# Fitting a minibinder to a cyanobacterial DUF4189 protein

The surface covered here belongs to a DUF4189 domain-containing protein from Cyanobacteriota. It runs from a helical patch, across strands, to loops near the C-terminus, and the binder is an 83-residue, three-helix minibinder.

Target sequence: MKYNLFTSSAIALSLFLNFPHPSQAQSSSTCQNTVNQVKNEIIKKGAKKALIETGVGSANDRRNPTNRRDGITITPWPSTGDNINNGYSERSYSRINNILNSPVLMNSWANMIMRDCSNIAVVTFCIPQADCVASFAASPEGKAIYRRQASNCDNYDRISWYEECYN

Starting binder: MSEPFLAMLKFTKKTKLLIKQFKNGLSSYEEAEKVKELFKKKFDEAYEEYKNDPEFSEKAAEEKRKEFDDAYEELKKLLEENE

A model of the two together, with the target as the first chain:
Amino acid sequence: MKYNLFTSSAIALSLFLNFPHPSQAQSSSTCQNTVNQVKNEIIKKGAKKALIETGVGSANDRRNPTNRRDGITITPWPSTGDNINNGYSERSYSRINNILNSPVLMNSWANMIMRDCSNIAVVTFCIPQADCVASFAASPEGKAIYRRQASNCDNYDRISWYEECYN
Amino acid sequence: MSEPFLAMLKFTKKTKLLIKQFKNGLSSYEEAEKVKELFKKKFDEAYEEYKNDPEFSEKAAEEKRKEFDDAYEELKKLLEENE
């Protein structure tokens, strides 16, 4: 008989119980690589950097039909500094206009993020030092849906998960 | 940077994005028409506030006014063609 079940089984079971949860490992490595790829693509499109912030947004929203609870905010920057030192300059913002004016491009990046970051419910794109202009909400299937602007923001009870207010 | 100026940037971009949402069938005529007028109201309010801002630049104001007005008129014509 080739079994040493008594000793090997106890040790193996104890080691298995201490292993990290698979979703944690998947979330940290594959997701990080995809976020870095999106940052690099934003820079290739003309931004000088892309600021990525996690743990923000309204992912705990009651309207959320998914088990995803986190959000990512993406801010393409026309400079490497933390501020745009001049007040307004058309040249300062022209480097990022092609990004923030392209819902197809932003949707493509949001889909990549939601595919590889299983905890992300919302991806939002923002103007540096200002408010955000576009957001994408996860469907139950994990697709990034471009939120449409709600026409009536006085009644939040009627704003769907796939809508946003401009505020 | 000037808060009213950033609002002008915001609503100009949102108006340009609304054009694309409507062209792609993501907004109805009625919704797009209401939101178009809302964005115009918000831009106009920010524009008047910008004139009183310490960072006011007449050149920047005129450039942003034109950029918004061009996007607004494009959206208006698009909606009229699909009324």
């Amino acid at each position: 008989m080739k079994y040493n079940l008594f000793t090997s089984s106890a040790i193996a079971l104890s080691l298995f119980l201490n292993f990290p949860h698979p979703s944690q490992a998947q979330s940290s490595s594959t997701c990080q690589n995809t976020v870095n790829q999106v940052k690099n693509e934003i820079i290739k499109k003309g931004a000088k950097k892309a600021l990525i912030e996690t743990g923000v947004g309204s992912a705990n929203d009651r309207r959320n039909p998914t088990n995803r609870r986190d959000g990512i905010t993406i801010t393409p920057w026309p400079s490497t500094g933390d501020n745009i030192n001049n007040g307004y300059s058309e040249r300062s913002y022209s480097r990022i206009n092609n990004i923030l004016n392209s819902p197809v491009l932003m949707n493509s990046w949001a889909n990549m993020i939601m595919r590889d970051c299983s905890n992300i419910a919302v991806v939002t794109f923002c103007i540096p030092q200002a408010d955000c202009v576009a957001s994408f909400a996860a469907s139950p299937e994990g697709k990034a849906i471009y939120r449409r602007q709600a026409s009536n923001c006085d009644n939040y009870d009627r704003i769907s998960w796939y809508e946003e207010c401009y505020n | 940077m000037s808060e009213p100026f950033l609002a002008m940037l915001k609503f100009t971009k949102k108006t340009k994005l609304l054009i694309k949402q409507f062209k792609n069938g993501l907004s109805s005529y009625e919704e797009a028409e209401k939101v178009k007028e809302l964005f115009k109201k918000k831009f106009d309010e920010a524009y008047e506030e910008y004139k009183n801002d310490p960072e006011f630049s007449e050149k920047a104001a005129e450039e942003k006014r034109k950029e918004f007005d061009d996007a607004y008129e494009e959206l208006k014509k698009l909606l009229e063609e699909n009324e």

Every structure and verdict here comes from computation, not measurement. Each variant is compared with the working design, the best so far. Swapped residues belong to the binder, and the partners they touch belong to the target.

1. Problem: L9 in helix 1 rests on target Y93, while loop residue L26 grazes Y146 and R148. How does L9Q with L26F compare with the starting design? Solution: It is predicted to underperform. No reliable binding pose emerges, so neither swap can be singled out.

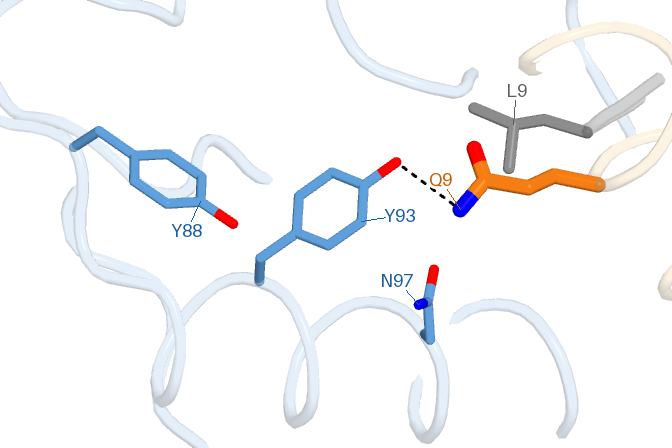
L9Q near target Y88, Y93 and N97, with the old side chain gray, the new one orange and target residues blue. Throughout, dashed lines are the polar contacts of just the one model drawn; the discussion ignores those that don't recur across predictions.

2. Problem: F39 in helix 2 lies against target Q149 and Y166. Is F39I positive, negative or null for affinity? Solution: Negative, by prediction. The binder's placement is uncertain, but isoleucine may lack the ring's reach and flat face.

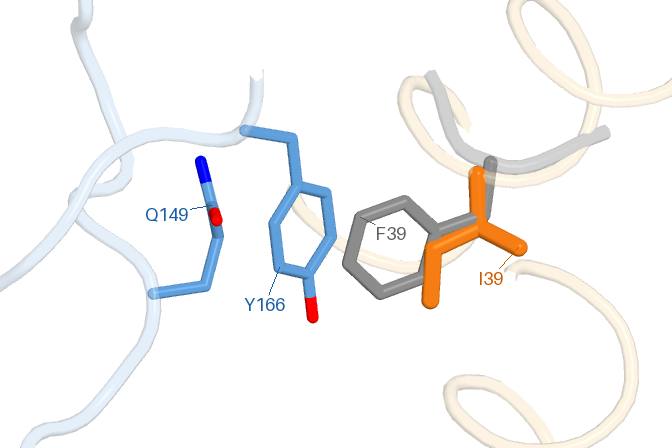
F39I beside target Q149 and Y166.

3. Problem: V35 in helix 2 touches target Q149 and S151. Does V35L bind more tightly than the working design? Solution: No, it is expected to bind less tightly. Without a dependable pose, crowding by the longer side chain is only a guess.

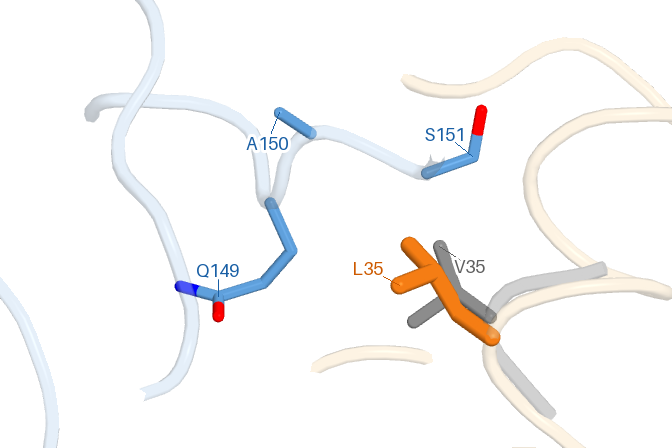
V35L beside target Q149, A150 and S151.

4. Problem: V35D puts a charge by target Q149 and S151, while E67Y removes a helix 3 acid near the like-charged E90. What happens to binding? Solution: Predicted binding decreases. The new contacts are unresolved, though the cost of burying aspartate could outweigh any relief from repulsion.

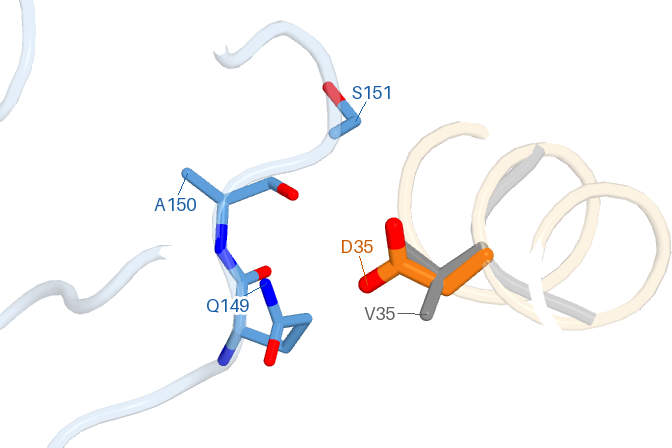
V35D, overlaid on the earlier design's pose, with target Q149, A150 and S151.

5. Problem: K20 in helix 1 leans on target P103. How does K20R fare? Solution: It probably underperforms, the prediction says. The charge is unchanged, and there is no trustworthy pose to explain the drop.

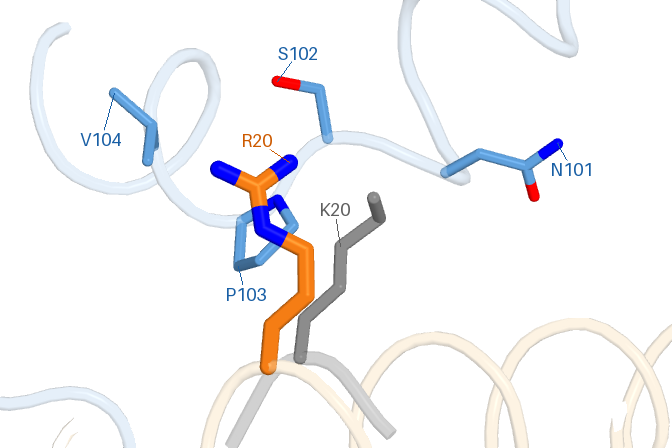
K20R near target N101, S102, P103 and V104.

6. Problem: In helix 1, F5 touches target Y88. K14 contacts V133 and Y166, hydrogen-bonds to the V133 backbone and forms a salt bridge with E164. How would you rate F5Y with K14S? Solution: Negative for computed affinity. The complex is poorly defined. Serine seems too short to replace lysine's links, but F5Y may contribute too.

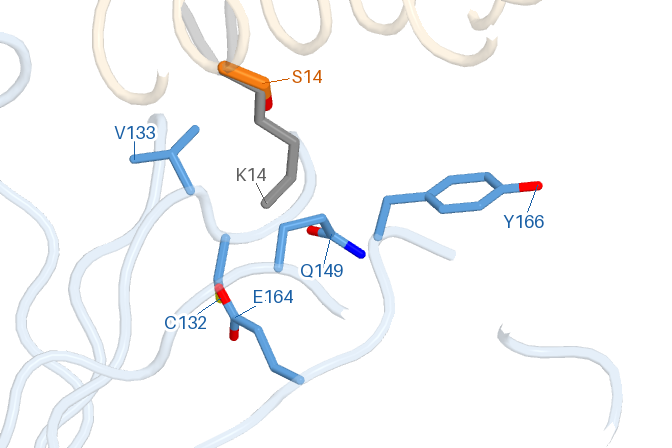
K14S, overlaid on the earlier design's pose, with target V133, E164 and Y166.

7. Problem: L17 in helix 1 nestles among target N101, P103 and V133. Does L17V tighten binding? Solution: No, modelled binding is looser, and the starting sequence remains the working design. No convincing pose appears. Valine, shorter and less suited to helices, may underfill the site.

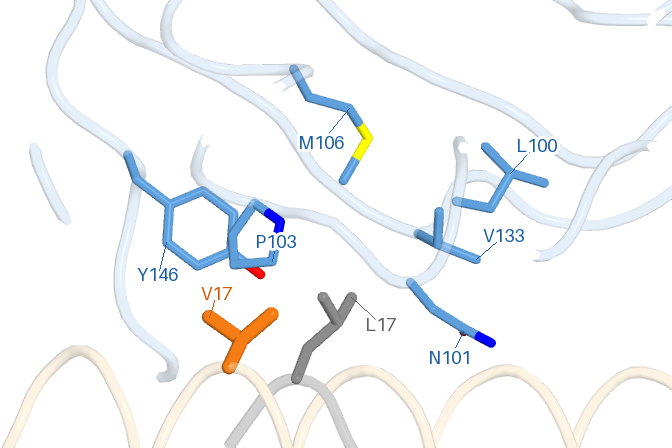
L17V among target L100, N101, P103 and V133.

8. Problem: K13 in helix 1 hydrogen-bonds to target N97 and N101 and touches L100. What happens to binding with K13I? Solution: Predicted binding increases greatly, and the swap joins the working design. I13 contacts target L100, I127 and V133, while binder F5 loses Y88 and K14 loses Y166. Covering this hydrophobic patch is apparently worth more than lysine's hydrogen bonds, which compete with water.

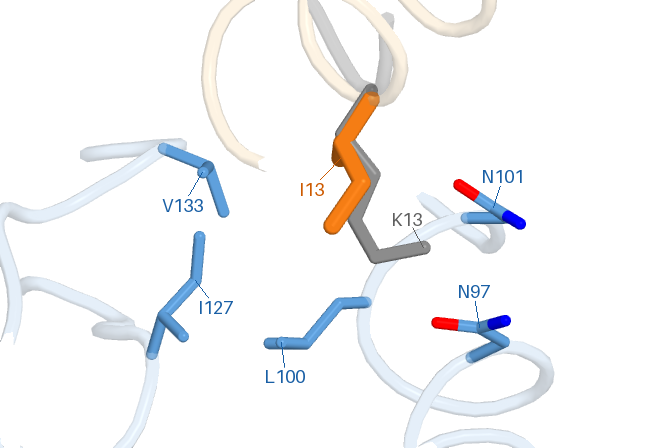
K13I among target N97, L100, N101, I127 and V133.

9. Problem: F5 now has no lasting contact with the target. How does F5W compare with the working design? Solution: It is predicted to outperform it and is kept. W5 lies against target E90 and Y93, and binder Q21 gains a hydrogen bond to Y146. The larger ring probably spans a gap that phenylalanine cannot.

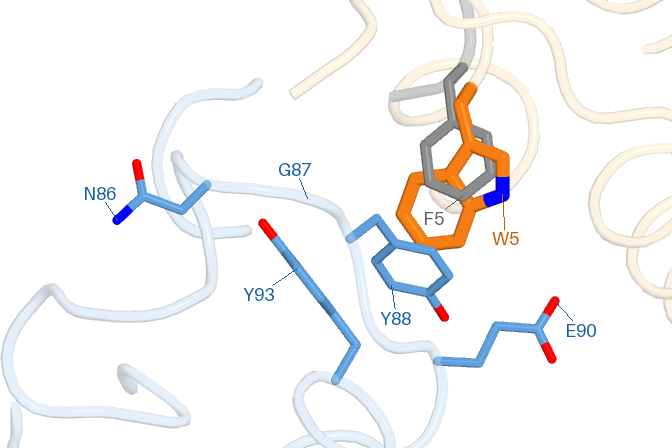
F5W near target Y88, E90 and Y93.

10. Problem: In helix 1, K10 forms a salt bridge with target D131 and hydrogen-bonds to the N167 backbone. Q21 touches Y146 and R148 and hydrogen-bonds to Y146 and the R147 backbone. Is K10F with Q21N positive, negative or null? Solution: Strongly negative for predicted affinity. F10 contacts I127, D131, V133 and Y166 but loses the polar links, and the shorter N21 holds only Y146. Either loss could be responsible.

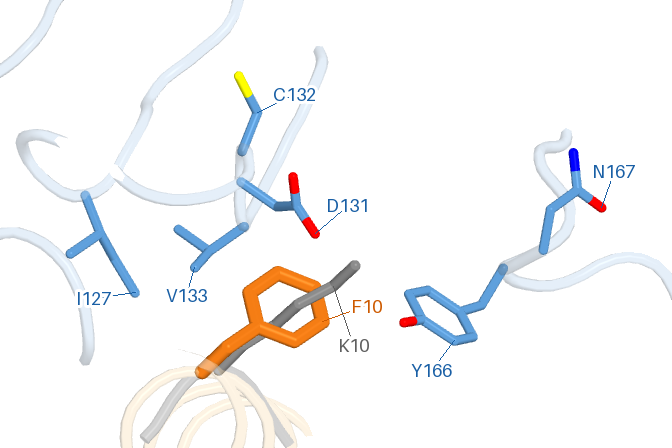
K10F among target I127, D131, V133, Y166 and N167.

11. Problem: In helix 1, L9 now touches target Y93 and I127, and F11 touches Y166. Does L9Y with F11Y bind more tightly? Solution: Yes, according to the prediction, and both swaps are kept. Y9 retains leucine's partners and adds a hydrogen bond to N97, while Y11 has no persistent contact. Binder Y50 also gains a hydrogen bond to target E90. The added bonds plausibly help, though the swaps' separate effects are unknown.

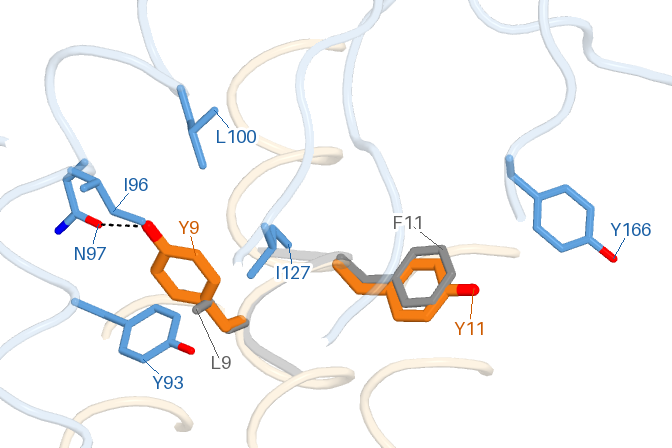
L9Y and F11Y with target Y93, N97, I127 and Y166.

12. Problem: W5 sits against target E90 and Y93. What happens if W5F restores the original residue in this new setting? Solution: Computed binding decreases, so W5 stays. F5 touches Y88 instead, and binder M1 and L6 lose target Q129. Tryptophan seems to help seat the binder's whole N-terminal end.

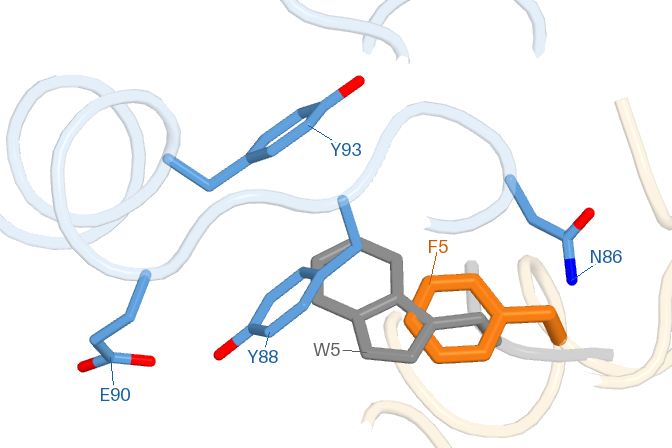
W5F near target Y88, E90 and Y93.

13. Problem: L6 in helix 1 touches target Y93, Q129 and A130, while K20 touches P103 and hydrogen-bonds to the N101 backbone. How does L6F with K20Y fare? Solution: It is predicted to roughly match the working design and is not adopted. F6 trades Q129 for I127. Y20 contacts P103, V104 and Y146 but gives up the hydrogen bond. Gains and losses may cancel.

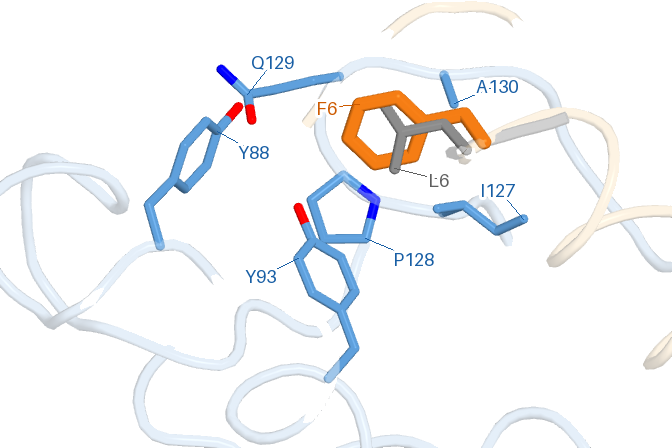
L6F near target Y93, I127, Q129 and A130.

14. Problem: E31 in helix 2 forms a salt bridge with target R148 and touches S151. How would you rate E31L? Solution: Most likely null for predicted affinity, so E31 stays. L31 contacts S151 and Y166, and this packing perhaps offsets the lost salt bridge.

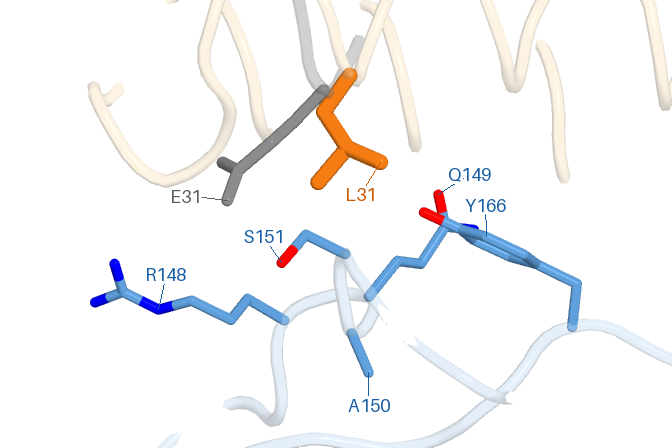
E31L near target R148, S151 and Y166.

15. Problem: Y9 touches target Y93 and I127 and hydrogen-bonds to N97, while L38 in helix 2 rests on Y166. Does Y9Q with L38I bind more tightly? Solution: No, less tightly in the model. Q9 keeps the hydrogen bond but loses both packing partners, and I38 still meets Y166. The missing ring is a likely cause, although L38I cannot be excluded.

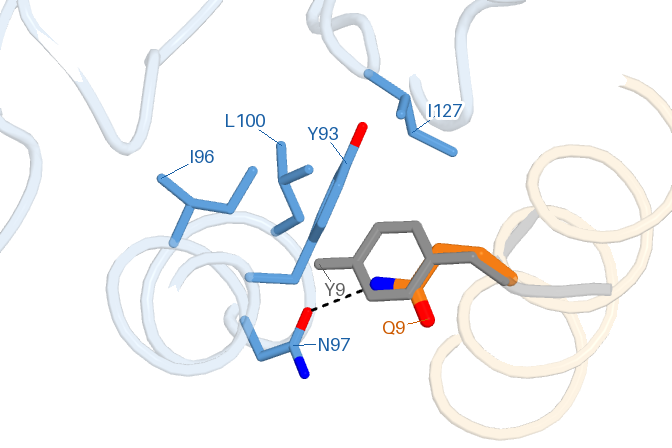
Y9Q near target Y93, N97 and I127.

16. Problem: W5 has target E90 and Y93 as its partners. What happens to binding with W5V? Solution: Predicted binding falls sharply. V5 makes no consistent contact, binder Y50 loses its bond to E90, and binder E63 and E67 sit near that same target acid. Valine is probably too small to anchor this end.

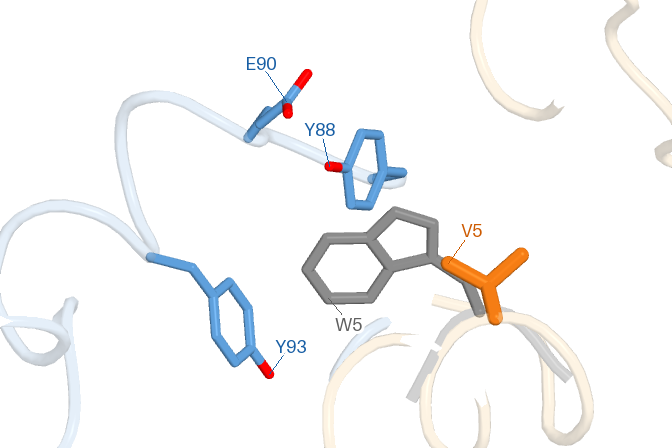
W5V near target Y88, E90 and Y93.

17. Problem: Y9 combines contact with target Y93 and I127 with a hydrogen bond to N97. How does Y9I compare with the working design? Solution: It is predicted to underperform by a wide margin. I9 touches Y88 and Y93 but loses I127 and N97, and binder M1 loses E90, Y93 and Q129. Hydrophobicity alone apparently cannot replace tyrosine's reach and hydroxyl.

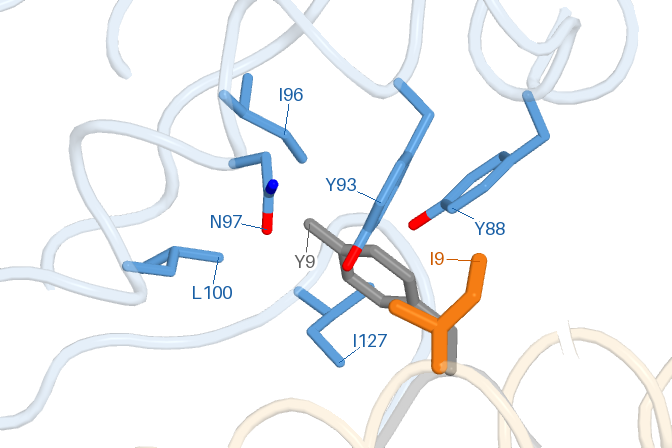
Y9I near target Y88, Y93, N97 and I127.

The best design overall carries F5W, L9Y, F11Y and K13I. It is predicted to be far better than the start, and its interface is modelled with confidence.

Final binder: MSEPWLAMYKYTIKTKLLIKQFKNGLSSYEEAEKVKELFKKKFDEAYEEYKNDPEFSEKAAEEKRKEFDDAYEELKKLLEENE

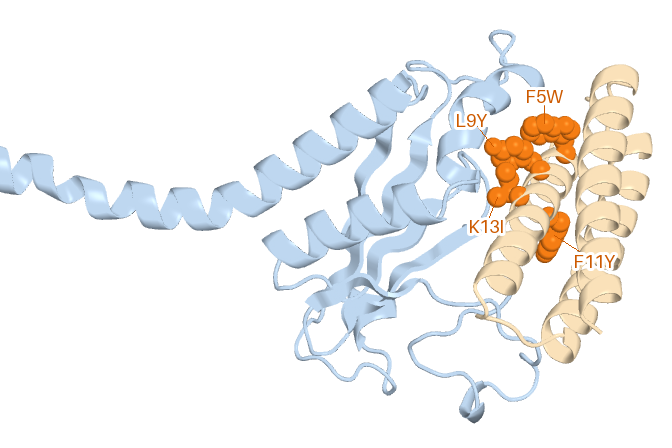
The final complex, with the target pale blue, the binder pale orange and side chains that differ from the start as orange spheres.

The predictions favor an interface carried by binder helix 1. Position 13 suits a hydrophobic residue such as isoleucine against target L100 and V133. Position 5 does best with tryptophan against target E90 and Y93. Position 9 favors tyrosine, which both packs against target Y93 and I127 and hydrogen-bonds to N97.

They also favor keeping binder L17, V35 and F39 for packing. The long polar side chains of binder K10, K14 and Q21, which reach target D131, E164 and backbone groups, look worth keeping too, though each was changed only in a paired swap. Binder positions 6 and 31 appear more tolerant. The swaps to avoid are smaller side chains at binder positions 5, 9, 17 and 39, leucine or possibly aspartate at 35, and arginine at 20.